A minibinder against a haloacid dehalogenase superfamily protein

The target is a haloacid dehalogenase superfamily protein (subfamily IA, variant 3) from Flexilinea flocculi. Its binding site combines an exposed helix face with neighboring loops, and is approached here by an 87-residue minibinder. All structures and binding effects are model predictions, and experiments might show something different.

Target sequence: MVKGIIFDFNGTLFFDTDLQEEAWRVLFKKYKGRDLGLTEFQDFIHGRVNSDIMDYFFGNSASLEKRIQLMTEKEQTYRQIVRTKNGSPQFVKGAVELFDELQRRNIKFTIATASEISNVEFYFEVFPLKKWLSGPEAILYDNGTFPGKPAPDIYQRAAALIGEDPKDCMVVEDSLSGLRAAQDAGIGRIIAMRPEKDSEIIRQDQKIEAIIDDFTDFAERFL

Starting binder: MEDPEELLELLENIALIYIPREYGGGRDIVDEYFERAVERFSDEEIVEAVEELMDEVEEMGGIEESDRRKALNALRDVLRRLRERRR

Predicted starting complex, target first:
């Protein structure tokens, strides 16, 4: 019997890849003076680590200060786009209904995100999260005190935050590193949200209970 | 004989890895850069370079505090990894 559910945020509760791409396109045009090509985002930015992206923008000669300033500017641009592009941002389909049902059934839940406090506060501002979660203190985010995914720490801490043993929890995650973190934390049930990467590896992993596209009928299917 | 620019490049790349969320799994890249650093440089050289970079990050303007913290945390991870190797 599931006593708690822990959700990843980006790529799980909020599909933001297009908004992230738009933020990079804005910055690319600013710094390179041309539009990013149709497939160029996919080839050089999407799924790449920061050092590779910075090398693409600046070559390998840019100072650390300039590289971090670009990252700050990208996150500021991303947040501005999220505020304005589609009116208000929307949770993945079925998530609101699921949160309401979890609350009705007295099943505890929280979010475990790689975001730091600046983006967490932003998400509490622009999503109706306070309907279910009192504030940033009710979720697990990156506060710099533990190693990131695929280390299990985030999911062990998230289970502790809601007062449950990991074996009695379910995790929903979209990335291989996050799914690995959940497995190594001893999470009892693991569901993958439609992965953009590593789909074949994820499909073949017997420890992953299911792969879903959204949260439609989630409680009926898994609870 | 050792190239101090190579050490700074490795450490600067580590500092950047924790900042954005587009790519999960950056930990294996940190492992690679760290192993390259300890292969080529002494612990004392690495500690000195890390401490200088941390001082630089502390003084940077035009960055968000969350990005400053991520960069500093990645650099602190290098120091932690060095201590763990000595056990």
């Amino acid at each position: 019997m599931v006593k708690g559910i822990i959700f990843d945020f980006n790529g799980t509760l909020f599909f933001d890849t297009d908004l992230q791409e738009e933020a990079w396109r804005v910055l690319f045009k600013k710094y390179k003076g041309r539009d990013l090509g149709l497939t160029e985002f996919q080839d050089f930015i999407h799924g790449r680590v920061n050092s590779d992206i910075m090398d693409y923008f600046f070559g390998n000669s840019a100072s650390l200060e300039k590289r971090i300033q670009l990252m700050t500017e990208k996150e500021q641009t991303y947040r501005q786009i999220v505020r304005t592009k589609n009116g208000s941002p929307q949770f993945v389909k079925g998530a609101v209904e699921l949160f309401d049902e979890l609350q009705r059934r007295n099943i505890k839940f929280t979010i475990a995100t790689a975001s730091e406090i600046s983006n967490v506060e932003f998400y509490f501002e622009v999503f109706p999260l306070k309907k279910w979660l009192s504030g940033p203190e009710a979720i697990l985010y990156d506060n710099g005190t533990f190693p990131g995914k695929p280390a299990p720490d985030i999911y062990q801490r998230a289970a502790a935050l809601i007062g449950e043993d990991p074996k009695d929890c379910m995790v929903v995650e979209d990335s291989l590193s996050g799914l690995r973190a959940a497995q190594d934390a001893g999470i009892g049930r693991i569901i993958a949200m439609r992965p953009e990467k590593d789909s074949e590896i994820i499909r073949q992993d017997q420890k992953i209970e299911a792969i879903i596209d959204d949260f439609t009928d989630f409680a009926e299917r898994f609870l | 004989m050792e190239d101090p620019e190579e050490l700074l490049e490795l450490l600067e790349n580590i500092a950047l890895i924790y900042i954005p969320r587009e790519y999960g799994g950056g930990r294996d890249i940190v492992d690679e850069y760290f192993e390259r650093a300890v292969e080529r440089f002494s612990d004392e050289e690495i500690v000195e370079a890390v401490e200088e970079l941390m001082d630089e990050v502390e003084e940077m303007g035009g960055i968000e505090e969350s990005d400053r913290r991520k960069a500093l945390n990645a650099l602190r991870d290098v120091l932690r990894r060095l201590r763990e190797r000595r056990r």

The target helix presents nonpolar L64, I68 and M71 beside polar E65, Q69 and T72. Each binder mutant is compared with the reference, the best design so far, which is initially the starting binder.

The first mutant combines two loop mutations, Y23N and M60Y. Y23 lies against target G47, and M60 against target L64, E65 and I68. The pair is predicted to improve binding and becomes the reference. N23 adds a hydrogen bond to the backbone of target R48, while Y60 covers the same residues as methionine and the backbone of binder G61 gains a hydrogen bond to target E65. Either mutation could be responsible.

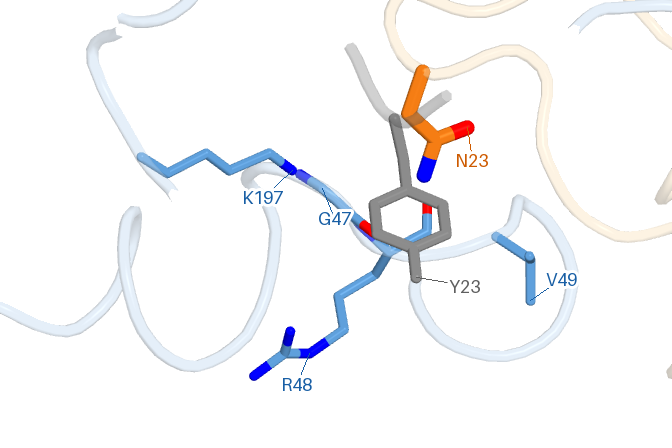
Y23N near target G47, R48 and V49, with the old side chain gray, the new one orange and target residues blue. Each close-up shows one of several predicted models, with close polar atoms joined by dashes; the text goes by what most predictions agree on, which may be fewer bonds.

I17N and R27Q come next. I17, in the binder's first helix, grazes target N50, and R27, in the second, has no lasting contact. Predicted binding improves, and both are kept. N17 hydrogen-bonds to target S51 and to the backbone of N50 and S51, whereas Q27 finds no steady partner. An amide plausibly suits this polar patch better than isoleucine, though its effect is not isolated.

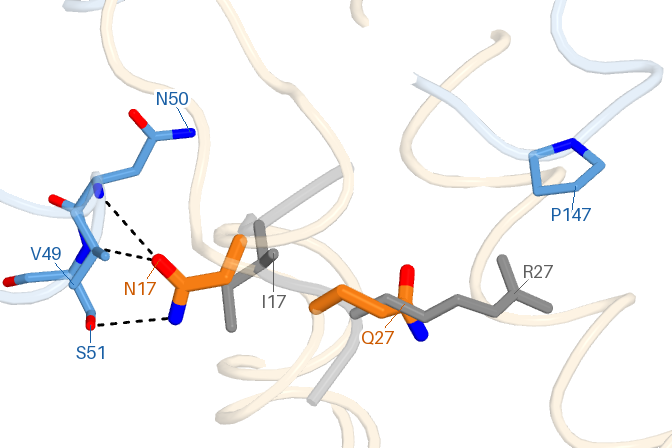
I17N and R27Q with target V49, N50, S51 and P147.

L53I, in the third helix, is paired with Y60H. Both original residues touch target L64, and Y60 also covers E65 and I68. This mutant is predicted to impair binding greatly and is discarded. I53 scarcely reaches L64, while H60 leaves L64 and I68 and hydrogen-bonds to target Q69. Binder G61 loses its bond to E65. Poorer coverage of the nonpolar patch is a likely cause.

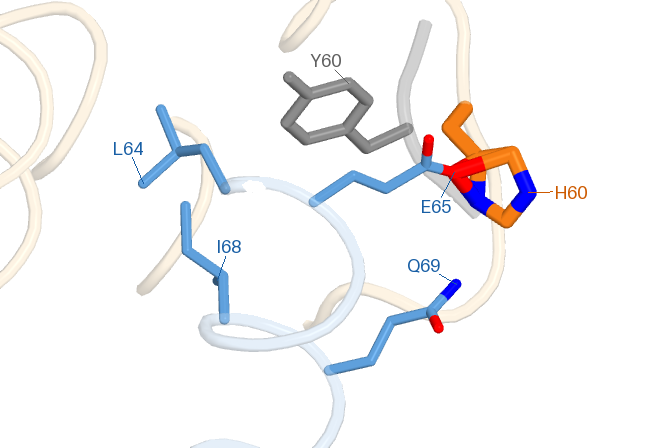
Y60H with target L64, E65, I68 and Q69.

E12D shortens a first-helix side chain that rests on target L64. Predicted binding is essentially unchanged, and the reference stands. Aspartate still reaches L64, suggesting that the extra methylene matters little.

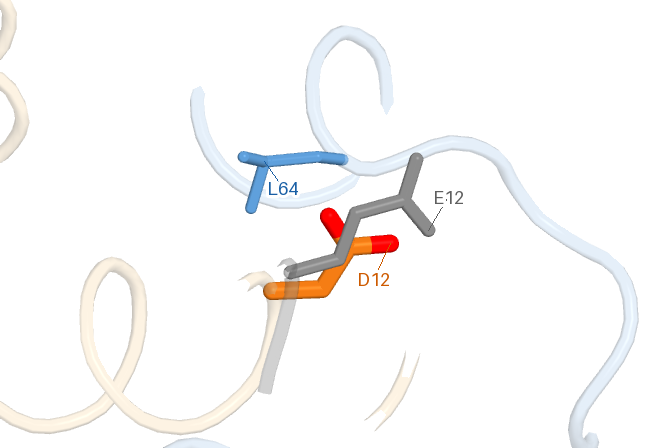
E12D beside target L64.

A15G removes a nearby methyl group that only brushes target L64. It is predicted to impair binding severely and is dropped. G15 has no steady contact, but so small a loss hardly explains the result. Glycine's flexibility may destabilize the helix that carries binder L16 and N17.

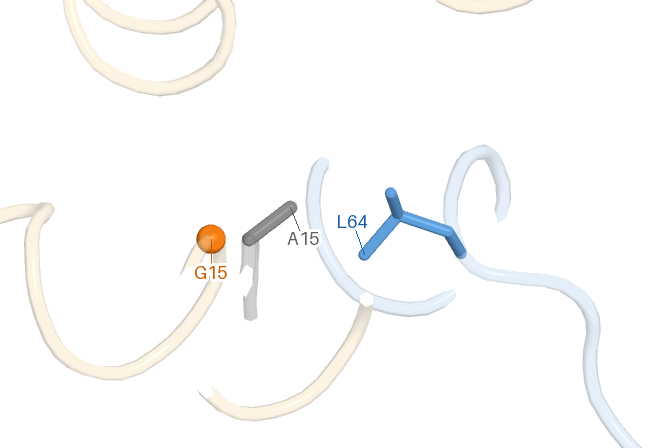
A15G beside target L64.

D67H changes a fourth-helix residue that hydrogen-bonds to target T72 and sits near the like charge of target E116. The mutation is predicted to improve binding and joins the reference. Histidine keeps the hydrogen bond and lies against target M71, T72 and E75. It probably helps by adding contact surface while removing a negative charge from acidic surroundings.

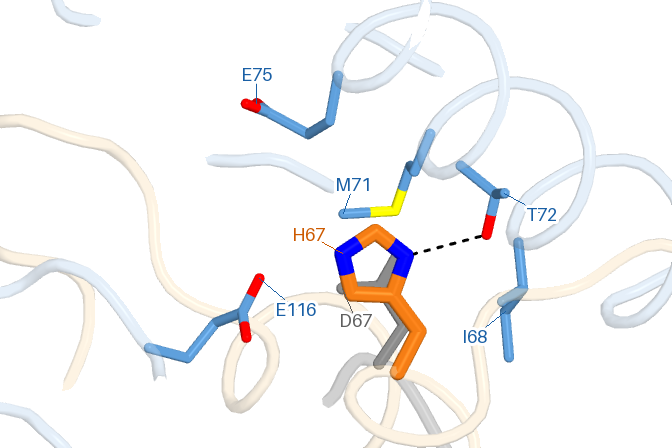
D67H with target I68, M71, T72, E75 and E116.

G26A adds a methyl group to a binder loop residue that skims target V49. The prediction shows no appreciable change, so glycine stays. Alanine does settle against V49, apparently to little benefit.

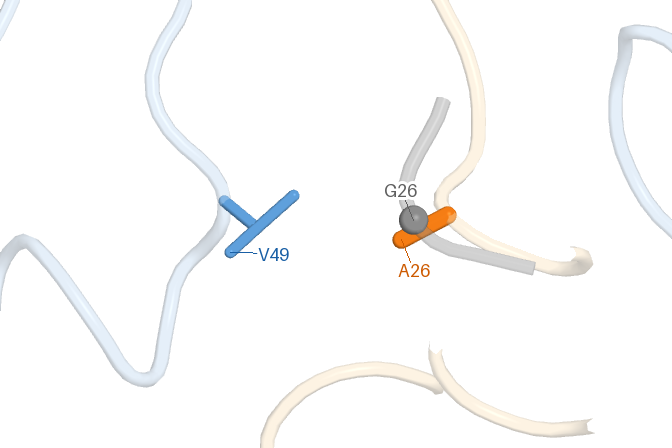
G26A beside target V49.

N73A trims a fourth-helix residue in faint contact with target G144. It is predicted to leave binding about the same and is not adopted. Alanine has no lasting partner, which suggests that the original contact contributes little in this design.

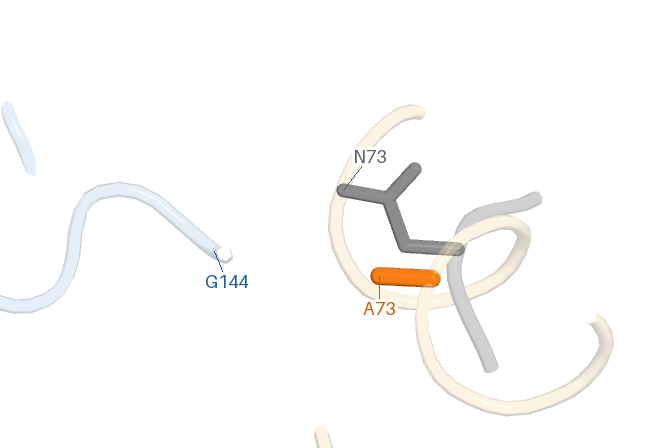
N73A beside target G144.

I29V and V57I alter the second and third helices, where I29 rests on target V49 and V57 just reaches target L64. Together they make little predicted difference, and neither is retained. V29 keeps its contact and I57 meets L64 more fully. Both positions may tolerate small aliphatic changes, or the effects may cancel.

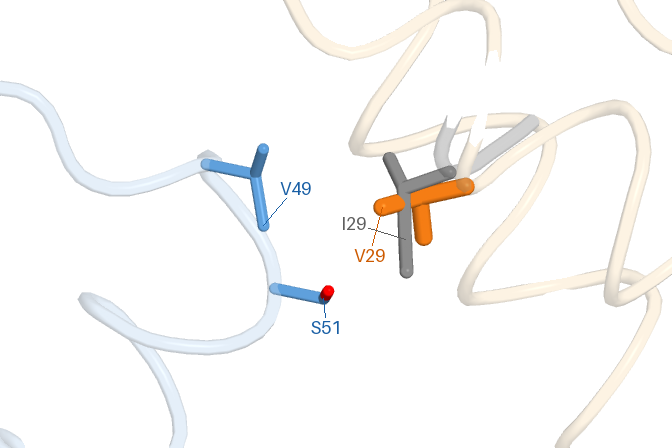
I29V with target V49 and S51.

K70M replaces a fourth-helix lysine that forms a salt bridge with target D142. Binding is predicted to improve, making this mutant the reference. Methionine lies along target D142, N143 and G144. Elsewhere, binder Y18 meets target G144 and binder Q27 hydrogen-bonds to the backbone of target G148. An exposed salt bridge is often worth little, and a snug fit along this loop seems to be worth more.

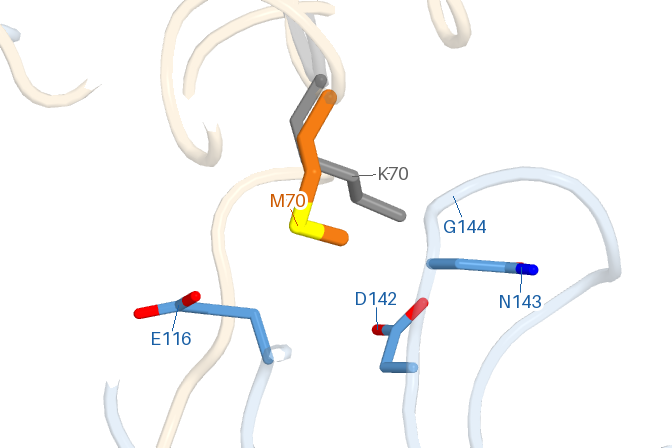
K70M with target E116, D142, N143 and G144.

Y60R puts a positive charge in place of the ring covering target L64, E65 and I68. Predicted binding is sharply impaired, and tyrosine stays. Arginine forms a salt bridge with E65 but abandons L64 and I68, and the bond from binder G61 to E65 disappears. As with histidine, a new polar contact appears to be poor compensation for uncovering nonpolar surface.

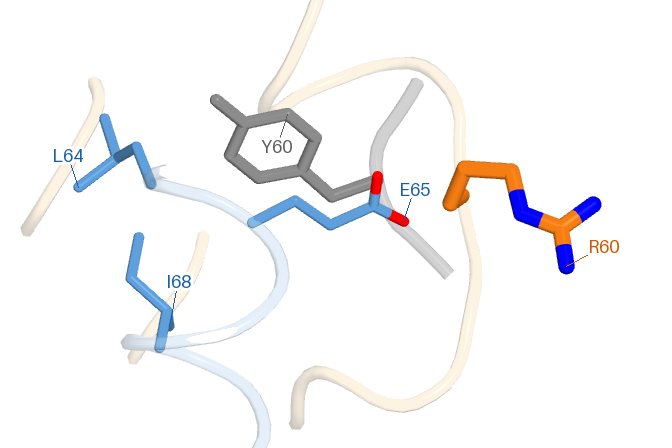
Y60R with target L64, E65 and I68.

Y60R is then combined with N73T. In this reference, Y60 spans the same helix patch, while N73 touches target G144 and hydrogen-bonds to the backbone of target N143. The combination is also predicted to impair binding greatly and is set aside. R60 contacts only E65, without a salt bridge, and T73 loses the hydrogen bond. Y60R alone already causes a large predicted loss, so the role of threonine is unclear.

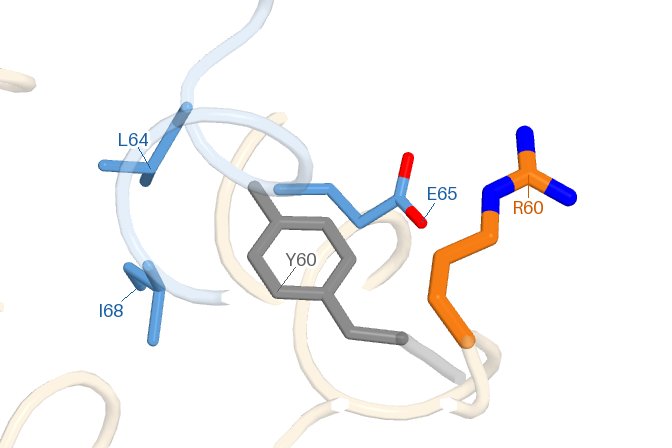
Y60R, from the mutant also carrying N73T, with target L64, E65 and I68.

E12D is tried on the current reference, where E12 still leans on target L64. Once more the predicted effect is negligible, and glutamate remains. D12 preserves the contact, so either length seems to serve.

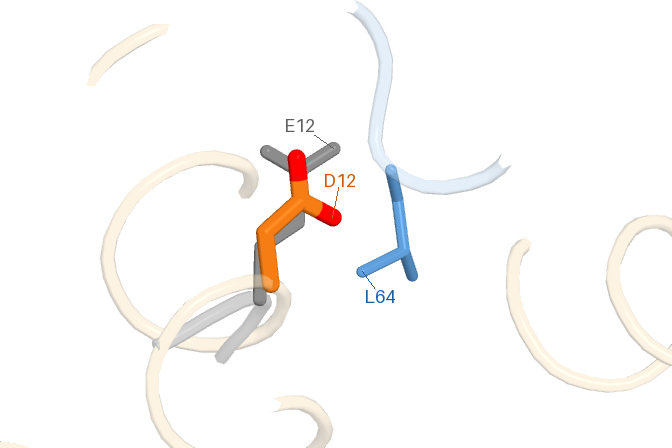
E12D beside target L64, in the design carrying M70.

E64F changes a binder loop residue that forms a salt bridge with target R79 and a hydrogen bond with target S118, close to the like charge of target E116. Its backbone also bonds to target T72. The mutation is predicted to impair binding and is rejected. Phenylalanine keeps the backbone bond and touches target T72, E75, Q76, R79 and S118, but loses the salt bridge and the bond to S118. Broader contact probably cannot replace charge pairing on so polar a surface.

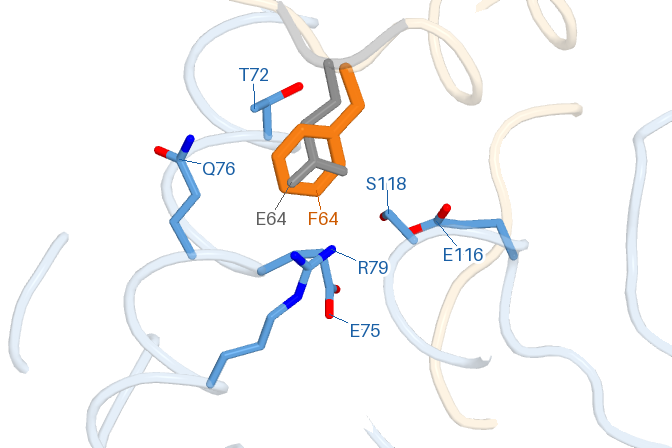
E64F with target T72, E75, Q76, R79, E116 and S118.

D28E and E64K are made together. D28, in the second helix, grazes target P150, and E64 pairs with target R79 and S118. The prediction is for impaired binding, and neither is kept. E28 remains marginal. K64 keeps the S118 bond and forms salt bridges with target E75 and E116, but brings a positive charge near R79, while binder S66 loses its own bond to S118. Although D28E may contribute, both replacements of E64 forfeit the pairing with R79, suggesting that it matters.

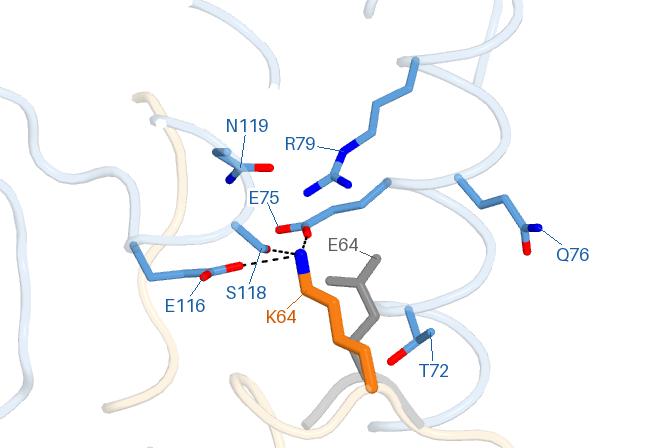
E64K with target T72, E75, R79, E116 and S118.

The best design is therefore the reference carrying I17N, Y23N, R27Q, M60Y, D67H and K70M. It is predicted to bind far better than the starting binder, with a confidently modelled interface.

Final binder: MEDPEELLELLENIALNYIPRENGGGQDIVDEYFERAVERFSDEEIVEAVEELMDEVEEYGGIEESHRRMALNALRDVLRRLRERRR

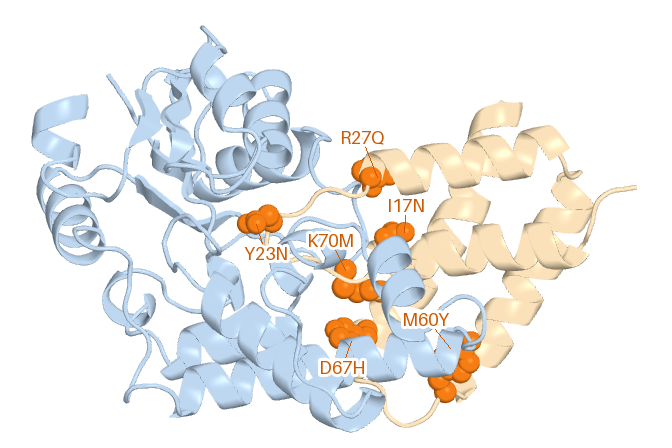
The final complex, with the target pale blue, the binder pale orange and side chains that differ from the start shown as orange spheres.

The predictions favor a binder that covers the target's nonpolar patch at L64 and I68, using tyrosine at position 60 with support from L16, I19, L53 and I63. Around this patch, they favor an asparagine at 17 to hydrogen-bond with target N50 and S51, a glutamate at 64 to pair with R79, a histidine at 67 against T72 and E75, and a methionine at 70 along the loop from D142 to G144. The support for N17, like that for N23 and Q27, comes only from paired mutations. Conservative changes at binder positions 12, 26, 29 and 57 appear tolerated. The predictions argue against glycine at 15, against trading the nonpolar coverage at 60 for a polar contact, and against giving up the negative charge at 64.